# Mutating a nanobody against a bacterial BolA family regulator

The nanobody covered a mostly helical surface of its target, a bacterial BolA family transcriptional regulator. Leucine, phenylalanine and alanine side chains made up the nonpolar part of this surface, alongside acidic residues, arginines and short stretches of loop.

Target sequence: MTEHKTQLSRASRIETQLRELFSPVHFVLTDQSSQHAGHAGARPGGETHYHLSMHAAAFQGLSRVARQRLVYDALREEFDTGLHALTLDLKEAAGA

Starting nanobody: EVQLVESGGGLVQAGGSLRLSCVASGITISGRLLAWYRQPPGNERDWVATIFRESIEYADSVKGRFTVSRDNAKNTLYLQMNSLEPEDTATYYCWDAKKKIWGQGTLVTVSS

This is the structural model for those sequences.
């Protein structure tokens, strides 16, 4: 018995964490784990490879590397527990 | 409810230093992505720096001269500004990414 009755999937945890932190205006997370079965880092049950497209005001003025660094840091625990690869398309929010 | 209040602005000569404070209420800053922006007179707001956990990123124009830090016990974000130049003249704003809330700003004027 744990203090949690239901474990969220990795995709759900990632979405919850990033929405809480960045409040994005566009968020699409694609699980690519089946496309990498048999590669280094693949695991039974998947949840190892993702692509993220996210647009957020917090990216205004940041370099591509800076944006990536913030996202990787936000998801550090996911990388520690089996997230093997995360590719990123990070854009600022559309201006008026 | 959630408020960000900047202070520490003023008039300073070129080459001088100022430290700005952003005191938060209604949130705990340690779990937040926070940023400094500035708006020069007659211009759009420009990004200055962003902090989240151990990640601190700076705009190229301020790297090496500005330092962001925070004091979790005081729920306060700081911007230490050294080697100030007239182009640093602006109203400086603290910004919270989650609520998309701005402070009221604090004016920094750098005289040549």
């Amino acid at each position: 018995m744990t203090e949690h009755k239901t474990q969220l999937s990795r995709a759900s945890r990632i979405e919850t964490q990033l929405r809480e932190l960045f409040s994005p205006v566009h968020f699409v997370l694609t699980d690519q784990s089946s496309q990498h079965a048999g590669h280094a880092g693949a695991r039974p049950g998947g949840e190892t490879h993702y692509h993220l497209s996210m647009h957020a005001a917090a990216f205004q003025g940041l370099s591509r590397v800076a944006r990536q660094r913030l996202v990787y840091d936000a998801l550090r625990e996911e990388f520690d527990t089996g997230l093997h690869a995360l590719t990123l398309d990070l854009k600022e929010a559309a201006g008026a | 409810e959630v408020q960000l209040v900047e202070s520490g602005g003023g008039l300073v000569q070129a080459g001088g230093s100022l430290r700005l404070s952003c005191v938060a209420s209604g949130i705990t800053i340690s779990g937040r992505l926070l940023a400094w922006y500035r708006q020069p007179p007659g211009n759009e707001r420009d990004w200055v720096a962003t902090i989240f956990r151990e990640s601190i990123e700076y705009a190229d124009s301020v790297k090496g001269r500005f330092t962001v830090s925070r004091d979790n016990a005081k729920n306060t974000l700081y911007l230490q500004m050294n080697s100030l130049e007239p182009e640093d003249t602006a109203t400086y704003y603290c910004w919270d990414a989650k609520k998309k809330i701005w402070g009221q700003g604090t004016l920094v004027t750098v005289s040549s």

All structures and outcomes here were predicted computationally, and none was tested by experiment. Residues are numbered sequentially along each chain, without an antibody numbering scheme. Each candidate was made from the running best and compared with it.

## K98R and K100Q

The CDR3 pair K98R and K100Q was predicted to be advantageous and became the running best. Like the lysine before it, binder Arg98 formed a salt bridge with target Glu20 and a backbone hydrogen bond to target Ser23. Binder Gln100 kept a hydrogen bond to the Ser23 backbone but no longer packed against that residue, while binder Leu33 gained contact with target Leu70. These small shifts did not clearly explain the gain.

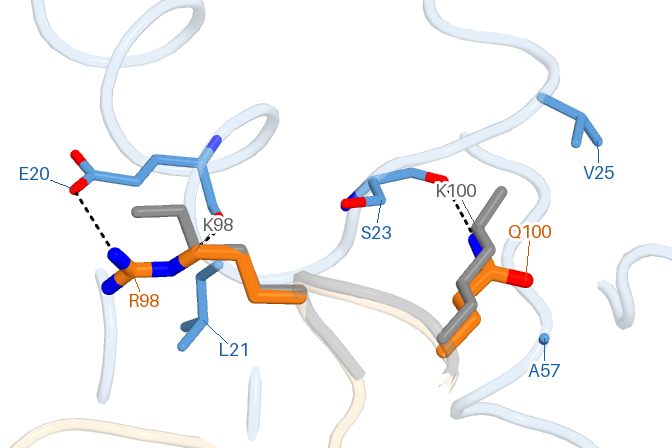
K98R and K100Q near target Glu20 and Ser23, with old side chains in gray, new ones in orange and target residues in blue. The close-ups each come from a single predicted structure, whose polar contacts are dashed; the text follows the consensus of the predictions, so the two can differ.

## G31N

G31N, in CDR1, was predicted to be tolerated but neutral, and was not kept. Glycine and asparagine both only grazed target Leu21. Elsewhere, binder Leu33 and Arg53 lost their packing against target Leu70 and Asp73, respectively, at no evident cost.

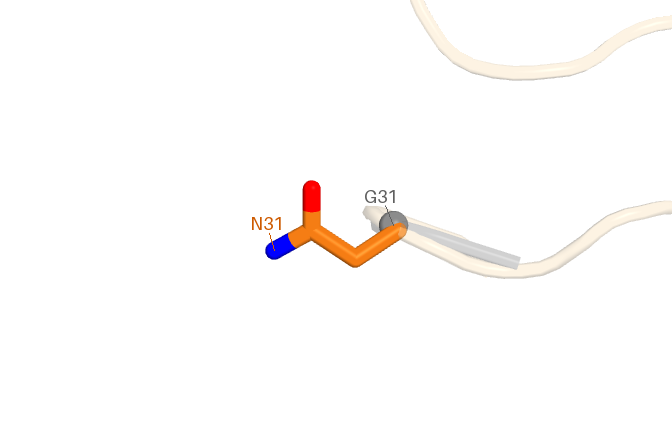
G31N, with no target residue near enough to draw.

## L33Q and E57D

Together, L33Q and E57D were predicted to be strongly damaging, and the candidate could not be placed reliably. Binder Leu33 had rested against target Leu21, Phe22 and Leu70, while binder Glu57, in CDR2, had paired with target Arg69. A polar amide probably suited that hydrophobic patch poorly, although the shorter acid may also have contributed.

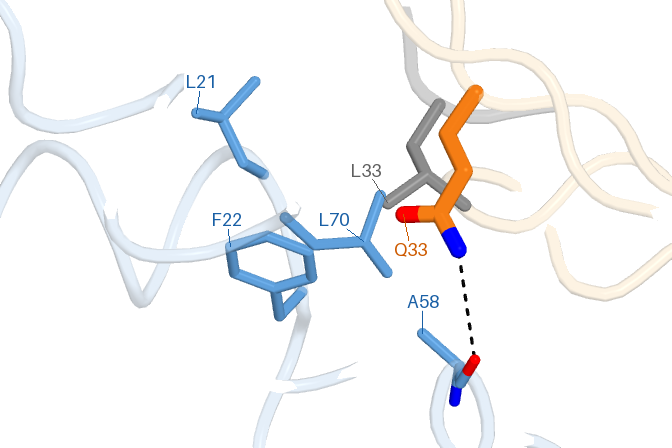
L33Q among target Leu21, Phe22, Ala58 and Leu70.

## A97M

The single CDR3 mutation A97M was predicted to be severely damaging. Binder Ala97 had lain just within reach of target Leu21, Phe22, Ser23 and Ala58. With methionine no dependable pose emerged, which suggested that this enclosed space could not hold a long side chain.

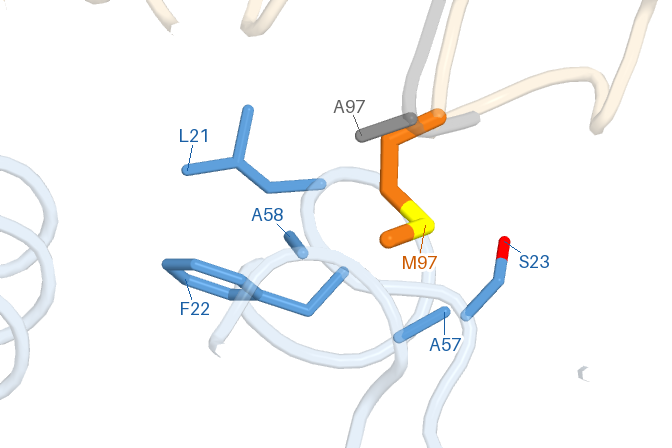
A97M beside target Leu21, Phe22, Ser23, Ala57 and Ala58.

## L33I

L33I, in CDR1, was predicted to be advantageous and was carried forward. Binder Ile33 stayed against target Leu21 and Phe22 but gave up target Leu70, which binder Phe52 now contacted. Isoleucine is as large as leucine but branches nearer the backbone, so the benefit plausibly came from a better-fitting shape.

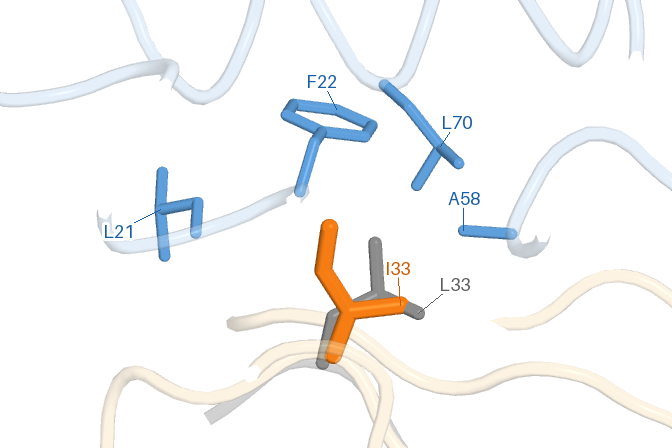
L33I with target Leu21, Phe22, Ala58 and Leu70.

## R98D

Reversing a charge with R98D was predicted to be strongly damaging. Binder Arg98 had lain against target Glu20, with a backbone hydrogen bond to target Ser23. The candidate adopted a different pose, in which Asp98 formed a salt bridge with target Arg69. Repulsion from Glu20 may have disfavored the original arrangement.

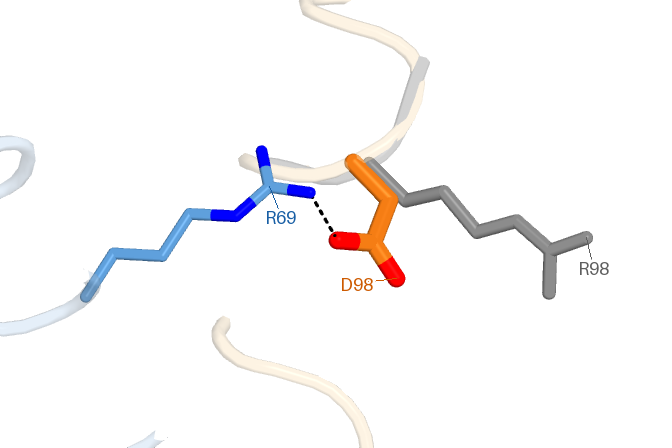
R98D and target Arg69, with the earlier binder superimposed on the candidate's pose.

## R98K

The reversion R98K was predicted to be tolerated, with no real change, so arginine stayed. Lysine preserved both the packing against target Glu20 and the backbone hydrogen bond to target Ser23. Either long, positive side chain appeared to suit this acidic neighbor.

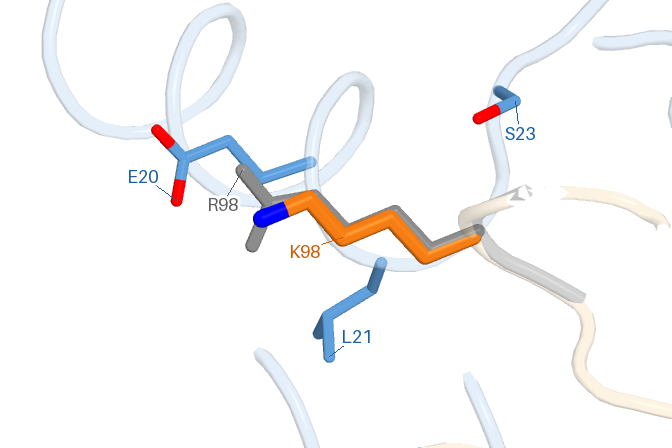
R98K next to target Glu20, Leu21 and Ser23.

## I33F and E54Y

The candidate carrying I33F and E54Y was predicted to be severely damaged. Binder Phe33 contacted target Phe22, Ala58 and Leu70 but left Leu21. In CDR2, Tyr54 replaced a salt bridge to target Arg76 with packing against Arg76 and Asp73 and a backbone hydrogen bond to the latter. Neighboring binder residues gained hydrogen bonds, but Gln100 lost its bond to target Ser23. The added bulk may have shifted the interface, though neither mutation was tested alone.

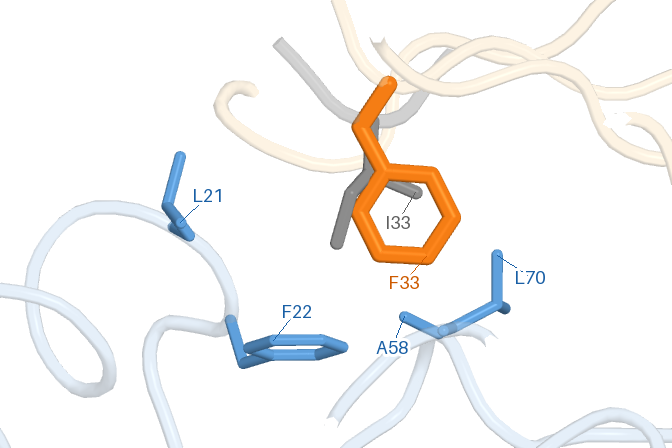
I33F amid target Leu21, Phe22, Ala58 and Leu70.

## W95I and R98I

Placing two isoleucines in CDR3, through W95I and R98I, was predicted to be highly damaging and left the binding mode uncertain. Binder Trp95 had covered target Ala57 and Ala58, and binder Arg98 had met target Glu20 and Ser23. Losing the broad ring, the positive charge or both could have been responsible.

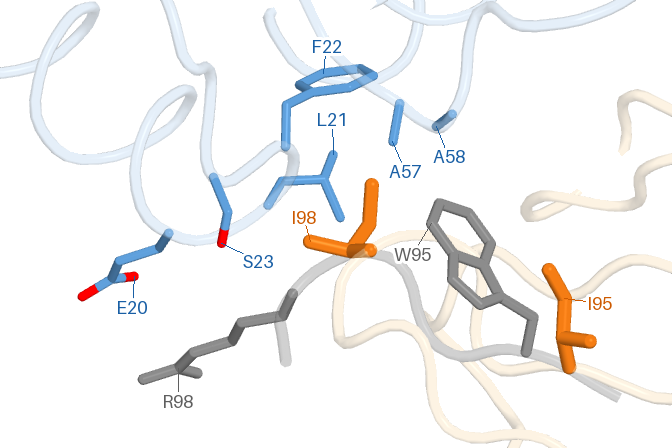
W95I and R98I near target Glu20, Ser23, Ala57 and Ala58.

## I33L and E57Q

I33L with E57Q was predicted to be damaging. Binder Leu33 kept target Phe22 but exchanged Leu21 for Ala58. Binder Gln57 still lay against target Ala66 but, being neutral, lost the salt bridge to target Arg69. Undoing the earlier gain from isoleucine probably accounted for at least part of the decline.

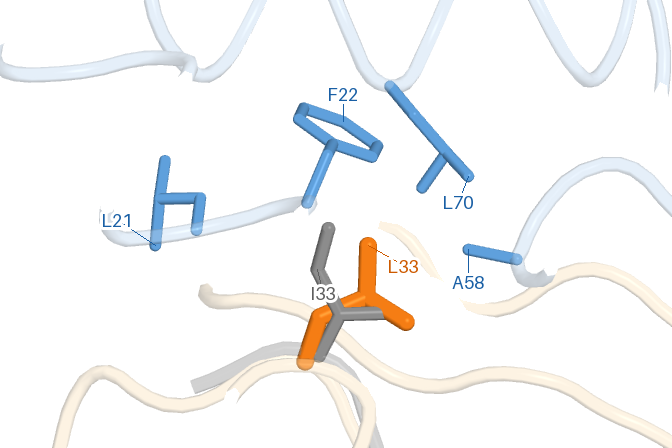
I33L alongside target Leu21, Phe22, Ala58 and Leu70.

## F52N

On its own, F52N in CDR2 was predicted to be damaging. The binder's phenyl ring had spanned target Leu21, Leu70, Asp73 and Ala74, whereas asparagine offered only a hydrogen bond to Asp73. That bond, even with new packing between binder Ser55 and Asp73, apparently could not replace the nonpolar coverage.

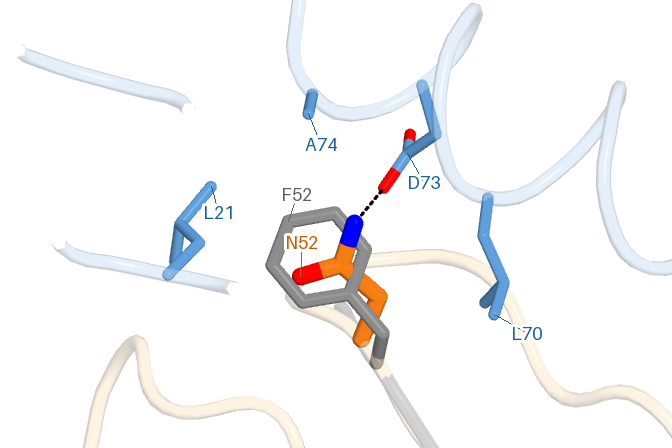
F52N facing target Leu21, Leu70, Asp73 and Ala74.

## F52H, E54L and A97V

The combination of F52H, E54L and A97V was predicted to be strongly damaging. Binder His52 kept target Leu21 and Ala74 and hydrogen-bonded to Asp73, but lost Leu70. Binder Leu54 gave up the salt bridge to target Arg76, although binder Arg53 gained one with Asp73. In CDR3, Val97 pressed against target Phe22 and Ala58, and Gln100 lost its bond to target Ser23. Crowding at position 97 would fit the methionine result, but the three effects could not be separated.

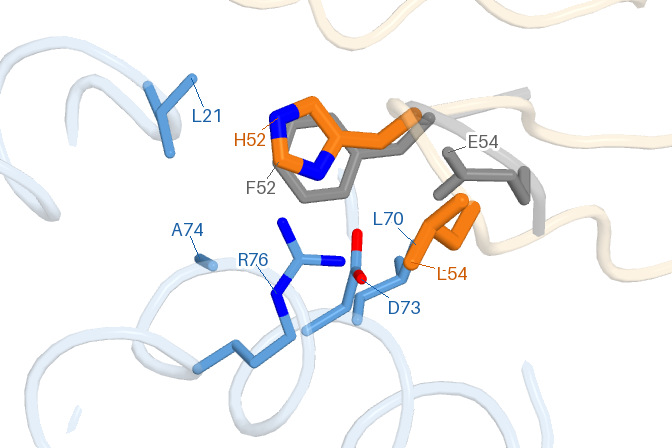
F52H and E54L with target Leu21, Leu70, Asp73, Ala74 and Arg76.

## S55T and E57T

S55T and E57T were predicted to be tolerated without benefit, leaving the running best unchanged. Binder Thr55 retained serine's hydrogen bond to target Asp73. Binder Thr57 only brushed target Ala66 and had no salt bridge to target Arg69, so that ion pair seemed dispensable in this setting.

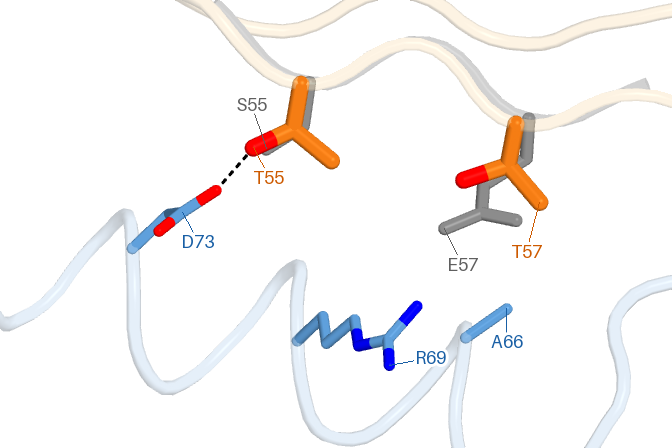
S55T and E57T beside target Ala66, Arg69 and Asp73.

## F52L, S55L and K99L

The three mutations F52L, S55L and K99L were predicted to be advantageous, and all entered the running best. Binder Leu52 kept only target Ala74 from the ring's former contacts. Binder Leu55, however, traded a hydrogen bond for packing along target Arg69, Leu70 and Asp73, and binder Arg53 gained a salt bridge with Asp73. Binder position 99 made no lasting contact before or after. Leu55 may have more than covered the helix surface that Phe52 vacated, but no candidate isolated its effect.

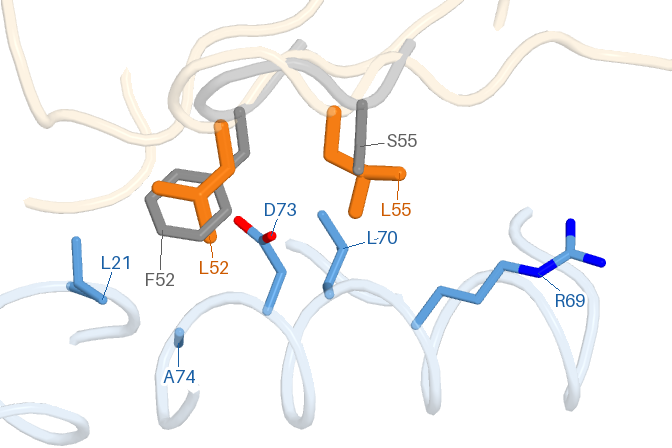
F52L and S55L near target Leu21, Arg69, Leu70, Asp73 and Ala74.

## I33Y, L52P and R53Y

Introducing I33Y, L52P and R53Y was predicted to be severely damaging, with no trustworthy pose. Binder Ile33 and Leu52 had supplied nonpolar contacts, and binder Arg53 had formed salt bridges with target Asp73 and Glu77. Bulky tyrosines or a proline constraining the CDR2 backbone were possible causes.

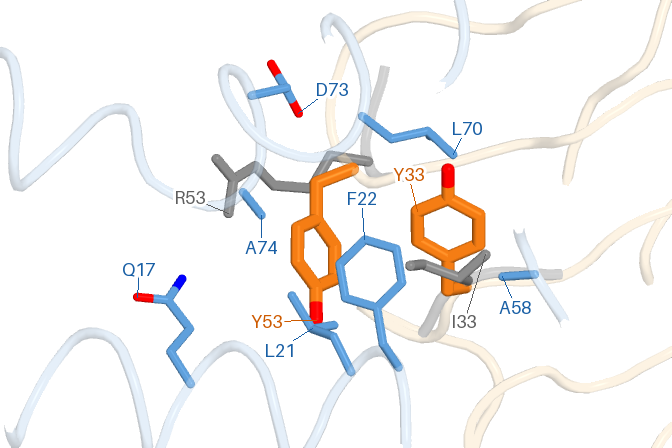
I33Y and R53Y superimposed on the earlier pose, near target Gln17, Leu21, Phe22 and Asp73.

## R53Y, L55Y and A97V

As a set, R53Y, L55Y and A97V were predicted to be highly damaging. Binder Tyr53 lost arginine's salt bridges and scarcely reached the target, while Tyr55 kept leucine's partners. Binder Val97 again met target Phe22 and Ala58, and the bond from binder Gln100 to target Ser23 again disappeared. The repeated pattern pointed toward crowding at position 97 without proving it.

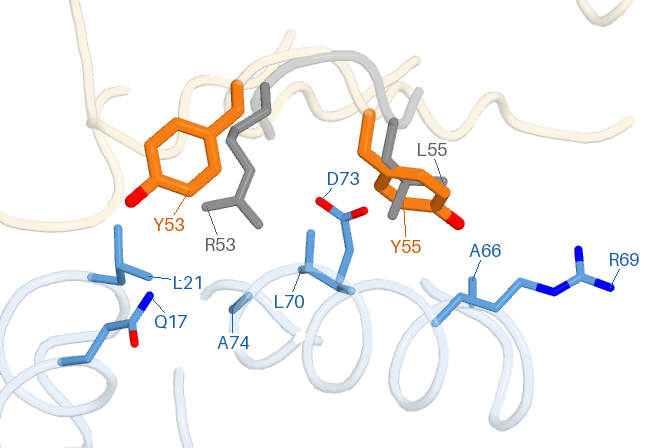
R53Y and L55Y with target Gln17, Leu21, Arg69, Leu70 and Asp73.

## I33V and R53N

Pairing I33V with R53N was predicted to be tolerated, making little difference, and neither was kept. Binder Val33 maintained contact with target Leu21 and Phe22. Binder Asn53 lost the salt bridges to target Asp73 and Glu77, and binder Glu54 lost its own to target Arg76. These ion pairs may have added little overall, perhaps partly because Arg53 had also sat near the like-charged Arg76.

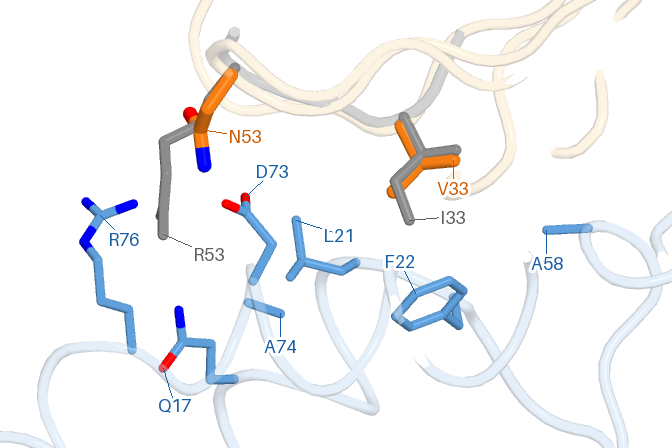
I33V and R53N beside target Leu21, Phe22, Asp73 and Arg76.

## I33W, E54Y and E57G

I33W, E54Y and E57G together were predicted to be strongly damaging, and the nanobody found no well-defined placement. The mutations removed the binder acids that had paired with target Arg76 and Arg69. Since each bridge had been lost before without harm, an oversized tryptophan against target Leu21 and Phe22 was a plausible cause, though the tyrosine and glycine could not be excluded.

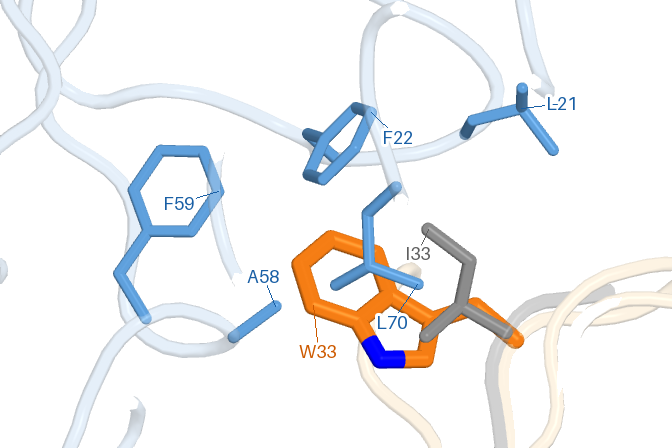
I33W superimposed on the earlier pose, among target Leu21, Phe22, Ala58, Phe59 and Leu70.

## The final design

The overall best was the candidate that added F52L, S55L and K99L to the earlier K98R, K100Q and L33I. Together, these mutations were predicted to be strongly advantageous over the start, and the interface was modelled with confidence.

Final nanobody: EVQLVESGGGLVQAGGSLRLSCVASGITISGRILAWYRQPPGNERDWVATILRELIEYADSVKGRFTVSRDNAKNTLYLQMNSLEPEDTATYYCWDARLQIWGQGTLVTVSS

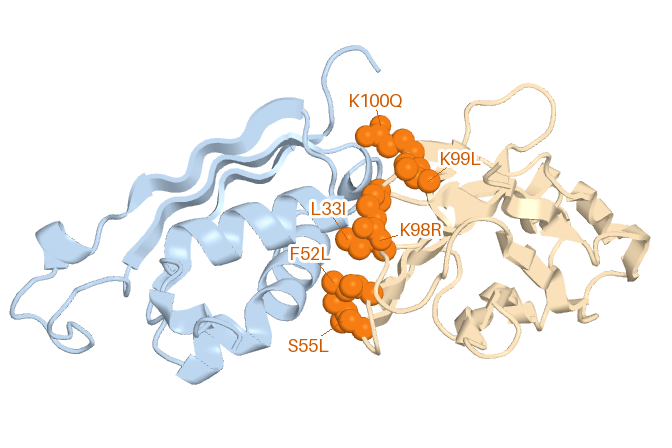
The whole final complex, with the target in pale blue, the binder in pale orange and side chains that differ from the start as orange spheres.

## What this target wants from a binder

The predictions favored closely fitted nonpolar side chains over the target's hydrophobic patch. At binder position 33, facing target Leu21 and Phe22, isoleucine outdid leucine, and valine was tolerated alongside R53N. Binder positions 52 and 55 did best with nonpolar coverage of the target helix from Arg69 to Ala74, supplied in the end by two leucines. Binder position 97 was best left as alanine, and position 98 favored arginine or lysine beside target Glu20.

Other binder residues completed the modelled interface, though none was varied alone. Trp95 covered target Ala57 and Ala58, Trp47 lay against target Gly61 and Leu62, and Thr50 met target Leu70. Binder Tyr37 and Gln100 hydrogen-bonded to the target backbone at Gln60 and Ser23, respectively. The salt bridges from binder positions 53, 54 and 57 appeared more negotiable.

The clearest things to avoid in the binder were aspartate at 98, methionine at 97 and asparagine at 52. Every candidate with an aromatic residue or glutamine at 33, valine at 97, or tyrosine at 53 or 54 was also predicted to be far worse, although these always came with other mutations.